# Shaping an antibody against a putative pterin-4-alpha-carbinolamine dehydratase

The target is a putative pterin-4-alpha-carbinolamine dehydratase, or possibly one domain of it. Its site is a largely helical surface mixing charged and hydrophobic side chains.

Target: MKLSIAAINDMLDKLEGWNLEGSEIYKMFEFPSFADAILFVSQIAERAEASDHHPDIDIRYRKVKISLSTHSENGLTKKDFMLAGEIDRIKGQM

Starting antibody Fv: VH: EVKLVESGGGLVQPGGSLTLSCATSGFTFSKSEMYWVRQTPEKRLEWVAYIGILGLTKYYSDAVKGRFTISRDNAKNTLFLQMSRLKSEDTAVYYCARLTGPDDDYWGQGTSVTVSS VL: DVVMTQTPLSLPVSLGDQASISCRSSQSVDDLFGDSNLHWYLQKPGQSPKLLIYKVSNRYSGVPDRFSGSGSGTDFTLKISRVEAEDLGVYFCSQDLYQSPPTFGGGTKLEIK

Co-folded model of the target and the binder:
């Protein structure tokens, strides 16, 4: 279910470092090595398969951009924010 | 009917090794995150290890990190815990568990591991 | 790791008594949507732990309504309005916030005095 602007802002306030751009949210991550960046992405992929919700991922060497939206809703849903929180936890556990 | 059946426990000397198995049925194992949780003789519950659905993410408690390895075979619906360099502190009943939510909380009956000289 | 502290460790009761068990977490167990991921298990003698209450106050299937949970933030309580013999055993609170490891309280043994 597509979230209202008020709900989006409330959830963004609970997250750290995620930015709203158009109909999606994104966050940039940087790692000490390319290997660490790939490990991060692989663990996100595992979580994405488990939840049947997949981010857009852009890898530039040690930098990873994660973008989330729900294309079927043309906007953001709870799924986007759930996965954003899980991605932050994956980063924090590395 | 959901079943989780642990096996492979036993008595072992300090420094020894054991591999625990957990045979599962009645749920889609390949889509389930899995845990090993142990219960000490003092009855405290301690998580031991976690494994994601594809085996790409594995986490270990500090007490077992570097000594235990969690793994899974999704084709055989089986979870494993390979334990090495066992210590007396590892003495516990080891449970295979699915802890992902209110309809997905299942524990096996446990398998006993005793580490004693 | 989130530390879960239960009190009391032992709770002797007479059948028909009310019982109250406290659980405190070292940090908030609230998720992004405001749900507290605090759960209660009962382990009867000779059995594995069984889920009793999930997300603070929701009774798992088949759990009698004499069990109730409450609390928020870091302080949580399990209450049994009229203890029956089948309620005896060890109660554990737990948290399973996100993909962080689940942690458990030290247990409260409910026993006949």
């Amino acid at each position: 279910m597509k979230l209202s602007i008020a709900a989006i802002n409330d959830m963004l306030d609970k997250l750290e470092g995620w930015n709203l751009e158009g109909s999606e949210i994104y966050k940039m991550f940087e790692f000490p090595s390319f290997a660490d960046a790939i490990l991060f992405v692989s663990q996100i992929a595992e979580r994405a398969e488990a939840s049947d919700h997949h981010p857009d991922i852009d890898i530039r060497y040690r930098k990873v951009k994660i973008s989330l939206s729900t294309h079927s809703e043309n906007g953001l849903t709870k799924k986007d924010f759930m996965l954003a929180g899980e991605i932050d936890r994956i980063k924090g556990q590395m | 009917e959901v079943k989780l059946v642990e096996s492979g426990g036993g008595l072992v000397q300090p420094g020894g090794s054991l591999t625990l198995s957990c045979a599962t049925s009645g749920f889609t194992f390949s889509k389930s995150e899995m845990y090993w949780v142990r219960q000490t003789p003092e009855k405290r519950l301690e998580w031991v290890a976690y494994i994601g659905i594809l085996g790409l993410t594995k986490y270990y408690s500090d007490a077992v990190k570097g000594r235990f390895t969690i793994s899974r075979d999704n084709a055989k619906n089986t979870l494993f815990l390979q334990m090495s360099r066992l210590k007396s502190e590892d003495t516990a009943v080891y449970y295979c568990a699915r802890l992902t939510g209110p309809d997905d909380d299942y524990w096996g009956q446990g398998t006993s591991v005793t580490v004693s000289s | 790791d989130v530390v879960m502290t239960q009190t009391p460790l032992s709770l002797p009761v007479s059948l028909g008594d009310q019982a109250s068990i406290s659980c405190r977490s070292s940090q908030s167990v609230d998720d992004l949507f405001g749900d507290s991921n605090l759960h209660w298990y009962l382990q009867k003698p000779g059995q594995s732990p069984k889920l009793l209450i999930y997300k603070v106050s929701n009774r798992y299937s088949g759990v009698p309504d004499r069990f109730s949970g409450s609390g928020s933030g870091t302080d949580f309580t399990l209450k049994i309005s009229r203890v029956e013999a089948e309620d005896l055993g060890v109660y554990f609170c737990s948290q399973d916030l996100y993909q962080s490891p689940p942690t458990f309280g030290g247990g409260t043994k409910l026993e006949i005095k």

All structures and effects here come from a structure prediction model, and real binding may differ. Antibody residues are marked VH or VL and numbered sequentially along each chain; unmarked residues are the target's.

Initially, VH CDR-H2 hydrogen-bonds to E46, VH E33 forms a salt bridge with R47, and VL L32 and VL F33 cover a patch including M11, L15, F81 and M82. Each variant is built on and compared with the template, the best design so far, which changes only when stated.

## 1. Two tryptophans

What do VH Y59→W and VL Q99→W do? They are predicted to improve binding greatly. VH Y59 packs only against Q93, whereas tryptophan also reaches R89 and I90. VL Q99 merely grazes R89, whereas tryptophan lies against R47, E86 and I90. The broad rings plausibly bury I90 and the nonpolar stems of its charged neighbours, though their separate contributions are unknown. This variant becomes the template.

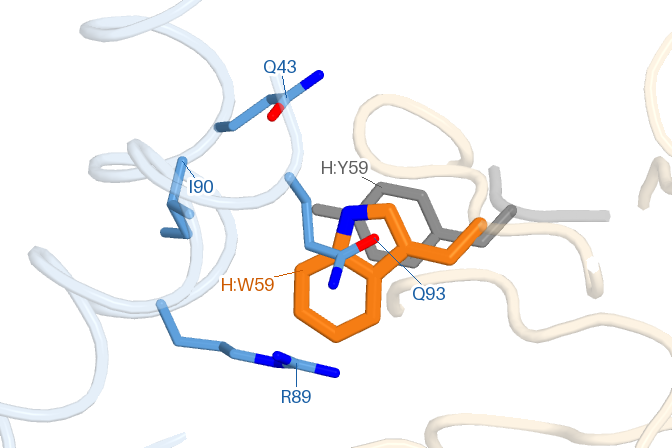
VH Y59→W near Q43, R89, I90 and Q93, with the old side chain gray, the new one orange and target residues blue. The close-ups each come from a single predicted structure, whose polar contacts are dashed; the text goes by what most predictions agree on, which may be fewer bonds.

## 2. Polar side chains in VH

How do VH E33→Q, G52→N, L54→R and T57→K fare? Together they are predicted to be strongly deleterious. The model cannot place the antibody reliably, so new contacts are unknown. The replacements remove the charge that pairs with R47 and the threonine hydroxyl that bonds to E46; either loss could matter.

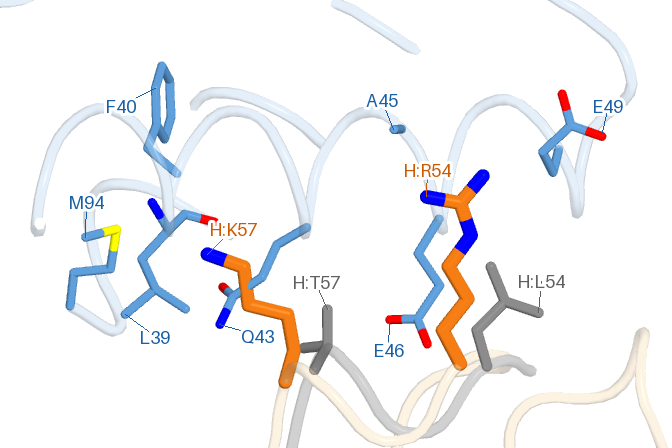
VH T57→K and L54→R near Q43, E46 and E49, with the variant laid onto the template's pose.

## 3. CDR-H2 and CDR-L1

What about VH L54→E, L56→R and T57→L with VL F33→L? Predicted binding falls sharply, and no dependable pose emerges. In the template, all three VH residues hold E46, while VL F33 covers M11, K78 and M82. A glutamate beside E46 may be repelled, but the cause cannot be isolated.

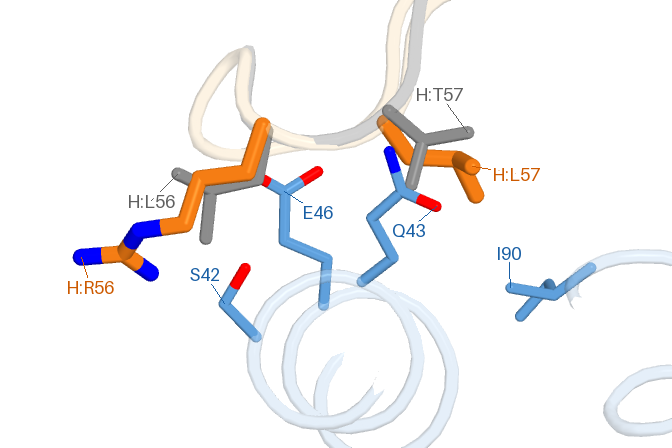
VH L56→R and T57→L near S42, Q43, E46 and I90.

## 4. Charges in VL

What follows from VL D31→L and Y98→R? The pair is predicted to impair binding severely. VL Y98 only brushes R89; arginine forms a salt bridge with E86 but also approaches R47, where repulsion may offset it. The new leucine scarcely reaches M82, and despite gains elsewhere, VL L32 loses its backbone bond to K14.

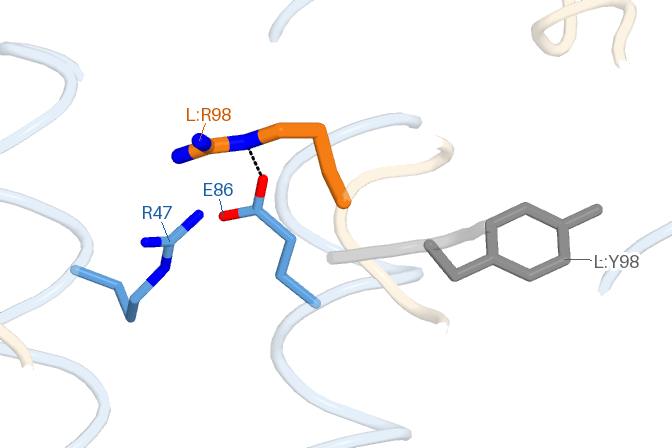
VL Y98→R near R47 and E86.

## 5. Around the CDR-H2 glycines

How does the template respond to VH G52→Q, I53→L and G55→F with VL Y98→M? The predicted effect is highly deleterious, with no trustworthy placement. Both glycines sit by E46, and VH G55 bonds to it through the backbone. Larger residues may crowd this turn or restrict its shape.

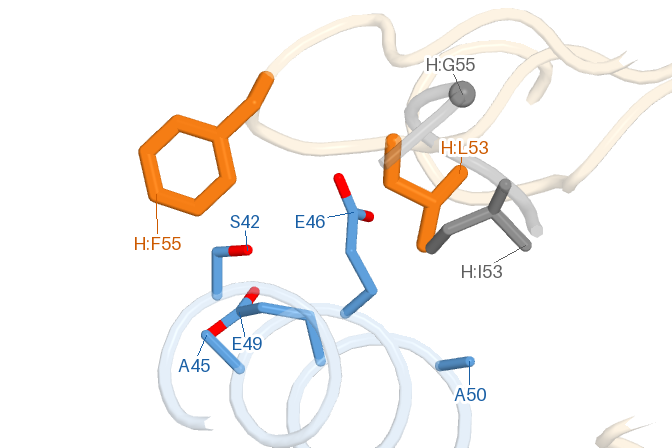
VH I53→L and G55→F near E46, E49 and A50.

## 6. CDR-H2 and CDR-L3

And VH G52→N, G55→L and L56→I with VL W99→F? These are predicted to impair binding heavily, leaving the pose uncertain. Both glycines again disappear, and the ring that covers R47, E86 and I90 shrinks. Any of these could contribute.

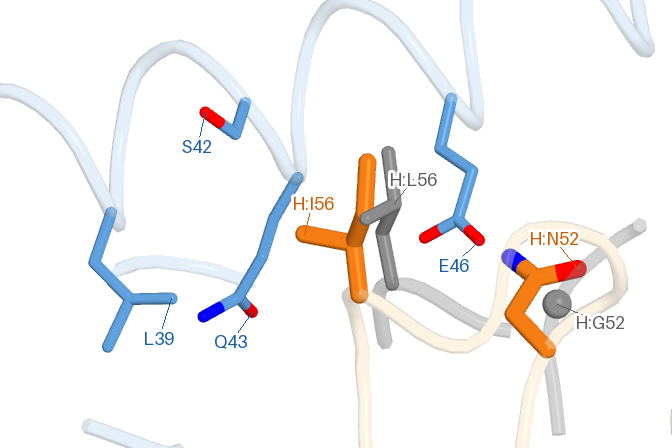
VH L56→I and G52→N near S42, Q43 and E46.

## 7. Two phenylalanines

What results from VH L56→F and W59→F with VL Y98→K and S100→L? The combination is predicted to be markedly deleterious. VH F59 keeps the tryptophan's partners, and VL L100 gains a backbone bond to R89. However, VH F56 lacks the leucine's backbone bond to Q43, VH I53 leaves E49 and A50, and VL L32 loses its bond to K14. The loops seem to seat differently.

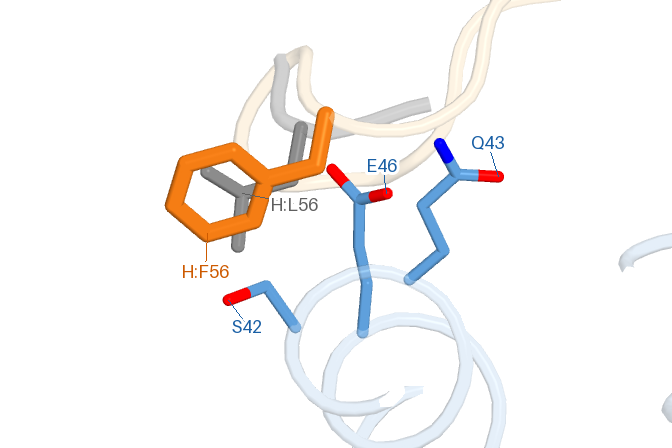
VH L56→F near S42, Q43 and E46.

## 8. Three tyrosines

What happens with VH L56→Y and T57→Y plus VL Y98→M and W99→Y? Binding is predicted to suffer greatly, and the model settles on no reliable arrangement. VH L56 and T57 normally lie against S42, Q43 and E46, where two adjacent rings may be too bulky.

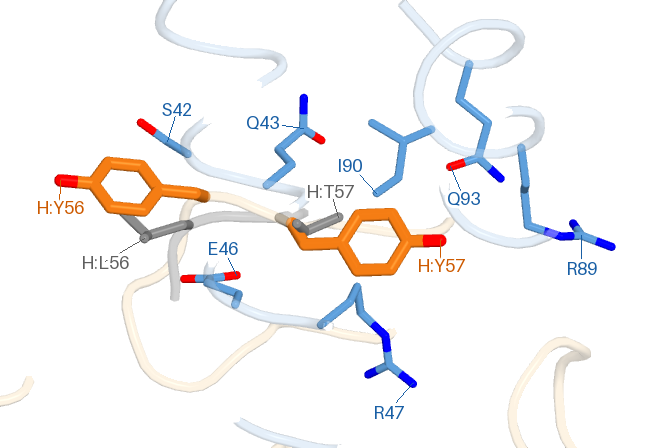
VH T57→Y and L56→Y near S42, Q43, E46 and R47.

## 9. Alanine and methionine

What is the effect of VH T57→A with VL L32→M? It is predicted to be strongly deleterious. VL M32 keeps the leucine's contacts and adds M11. VH A57 retains the backbone bond to E46 but loses the side-chain hydrogen bond and the packing against Q43. That makes the missing threonine the likelier cause, although it is not tested alone.

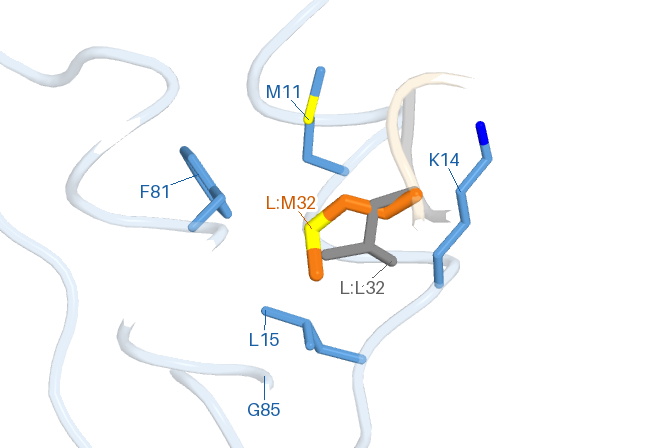
VL L32→M near M11, K14, L15 and F81.

## 10. Tyrosine at both tryptophan positions

How do VH W59→Y and VL W99→Y compare? They are predicted to impair binding. VH Y59 again reaches only Q93, while VL Y99 trades R47, E86 and I90 for G85 and R89, including a backbone bond to the latter. Neither ring now covers I90, suggesting that burying it matters.

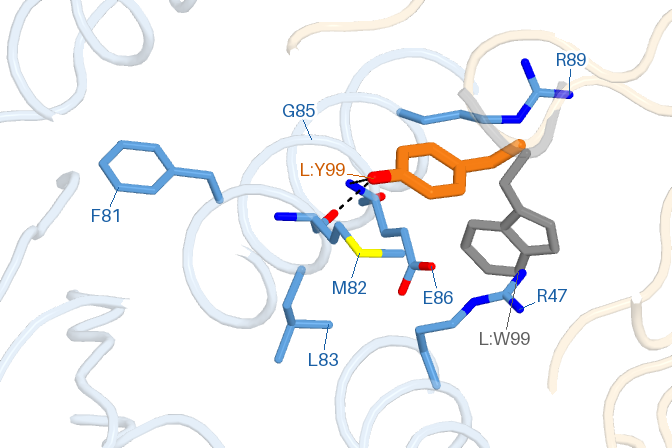
VL W99→Y near R47, G85, E86 and R89.

## 11. The CDR-H2 turn

What do VH L54→F and G55→D bring? The prediction is deleterious. Both backbone bonds to E46 survive, and phenylalanine adds packing against E49, so lost contacts do not explain it. Aspartate may be unwelcome beside the acidic E46, or may strain a turn suited to glycine.

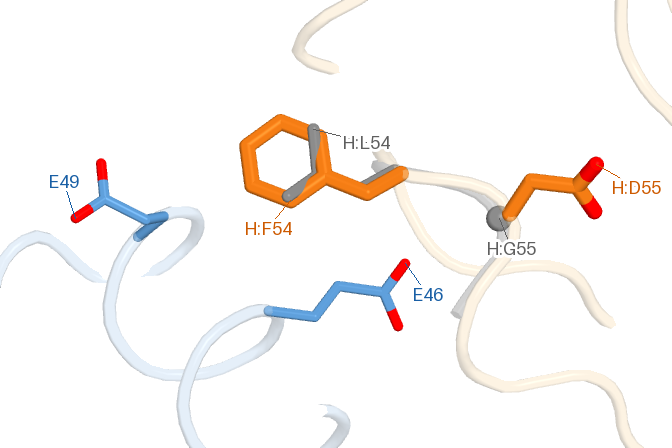
VH L54→F and G55→D near E46 and E49.

## 12. Non-aromatic side chains

Where do VH I53→M and W59→S with VL Y98→V and W99→M lead? They are predicted to be very deleterious. VH M53 keeps E49 and A50, VL V98 gains E86, and VL M99 still reaches R47 and I90. But VH S59 makes no stable contact, and VH L56 loses its bond to Q43. Serine is probably too short to span R89, I90 and Q93.

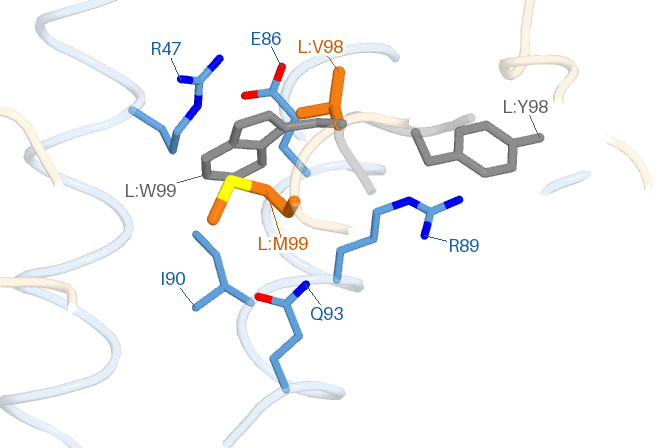
VL W99→M and Y98→V near R47, E86, R89, I90 and Q93.

## 13. Charges in CDR-H2

What comes of VH I53→E and L56→R with VL F33→M and Y98→F? A steep decline in binding is predicted, without a credible pose. Charges replace two hydrophobic packing residues, and glutamate at VH 53 would face E49, a possible source of repulsion.

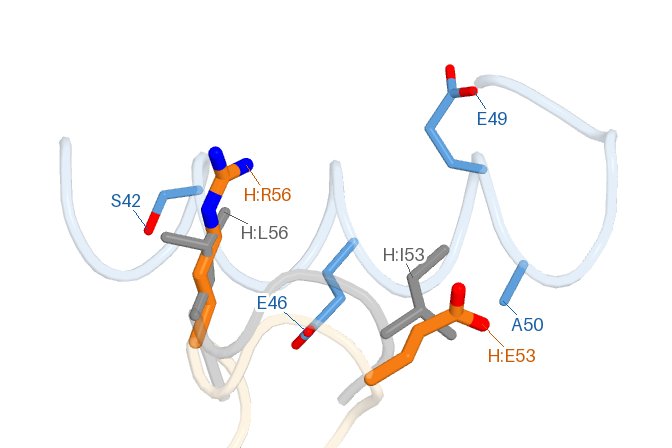
VH L56→R and I53→E near S42, E46, E49 and A50.

## 14. Asparagine and arginine

What changes with VH I53→N and VL S100→R? The pair is predicted to impair binding substantially. Isoleucine packs against E49 and A50, whereas asparagine only skims E46, R47 and A50. VL R100, like serine, hardly meets R89, and VL W99 shifts from R47 and I90 toward R89. Lost hydrophobic packing is a reasonable explanation.

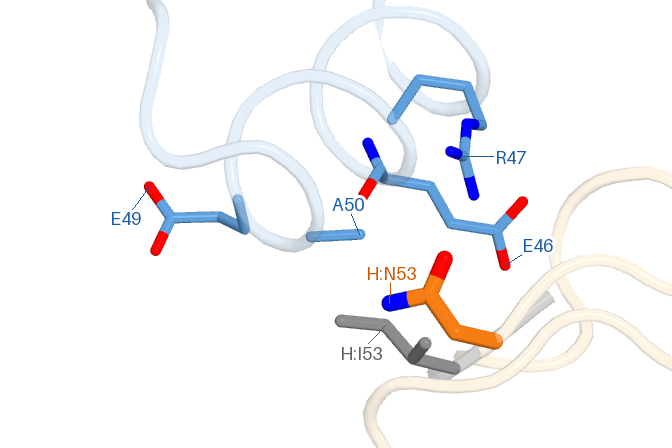
VH I53→N near E46, R47, E49 and A50.

## 15. Replacements across four loops

How do VH L54→M and G101→D with VL D35→E and L97→V perform? They are predicted to be beneficial. Flexible methionine keeps the leucine's hold on E46 and extends to E49. VH 101 and VL 35 remain without lasting target contact, VL V97 just reaches R89, and VL W99 adds packing against R89. Since phenylalanine at VH 54 also reaches E49 in the deleterious variant 11, that contact guarantees nothing, and the credit stays with the group. This variant becomes the template.

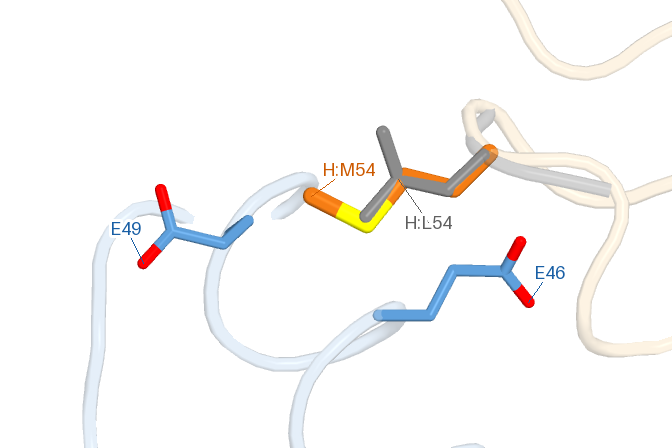
VH L54→M near E46 and E49.

## What this target wants

The best design is variant 15, which also carries both tryptophans from variant 1 and is predicted to bind far better than the start.

Its sequence: VH: EVKLVESGGGLVQPGGSLTLSCATSGFTFSKSEMYWVRQTPEKRLEWVAYIGIMGLTKWYSDAVKGRFTISRDNAKNTLFLQMSRLKSEDTAVYYCARLTDPDDDYWGQGTSVTVSS VL: DVVMTQTPLSLPVSLGDQASISCRSSQSVDDLFGESNLHWYLQKPGQSPKLLIYKVSNRYSGVPDRFSGSGSGTDFTLKISRVEAEDLGVYFCSQDVYWSPPTFGGGTKLEIK

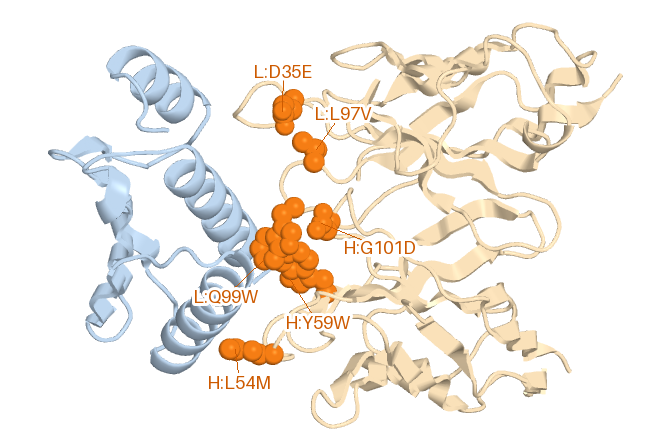
The whole final complex, with the target pale blue, the antibody pale orange and side chains that differ from the start as orange spheres.

The predictions favor a CDR-H2 that surrounds E46 with backbone bonds from VH 54–57, keeping glycines at VH 52 and 55, threonine at VH 57, and aliphatic side chains at VH 53, 54 and 56. They favor tryptophans at VH 59 and VL 99, which together cover R47, E86, R89, I90 and Q93. The best design also retains acidic VH E33 opposite R47, and hydrophobic VL L32 and F33 on the patch around F81 and M82.

They disfavor charges or bulky rings in the CDR-H2 turn, shrinking the tryptophans, and positive charge at VL 98. Because every variant combines replacements, these preferences for single positions remain inferences.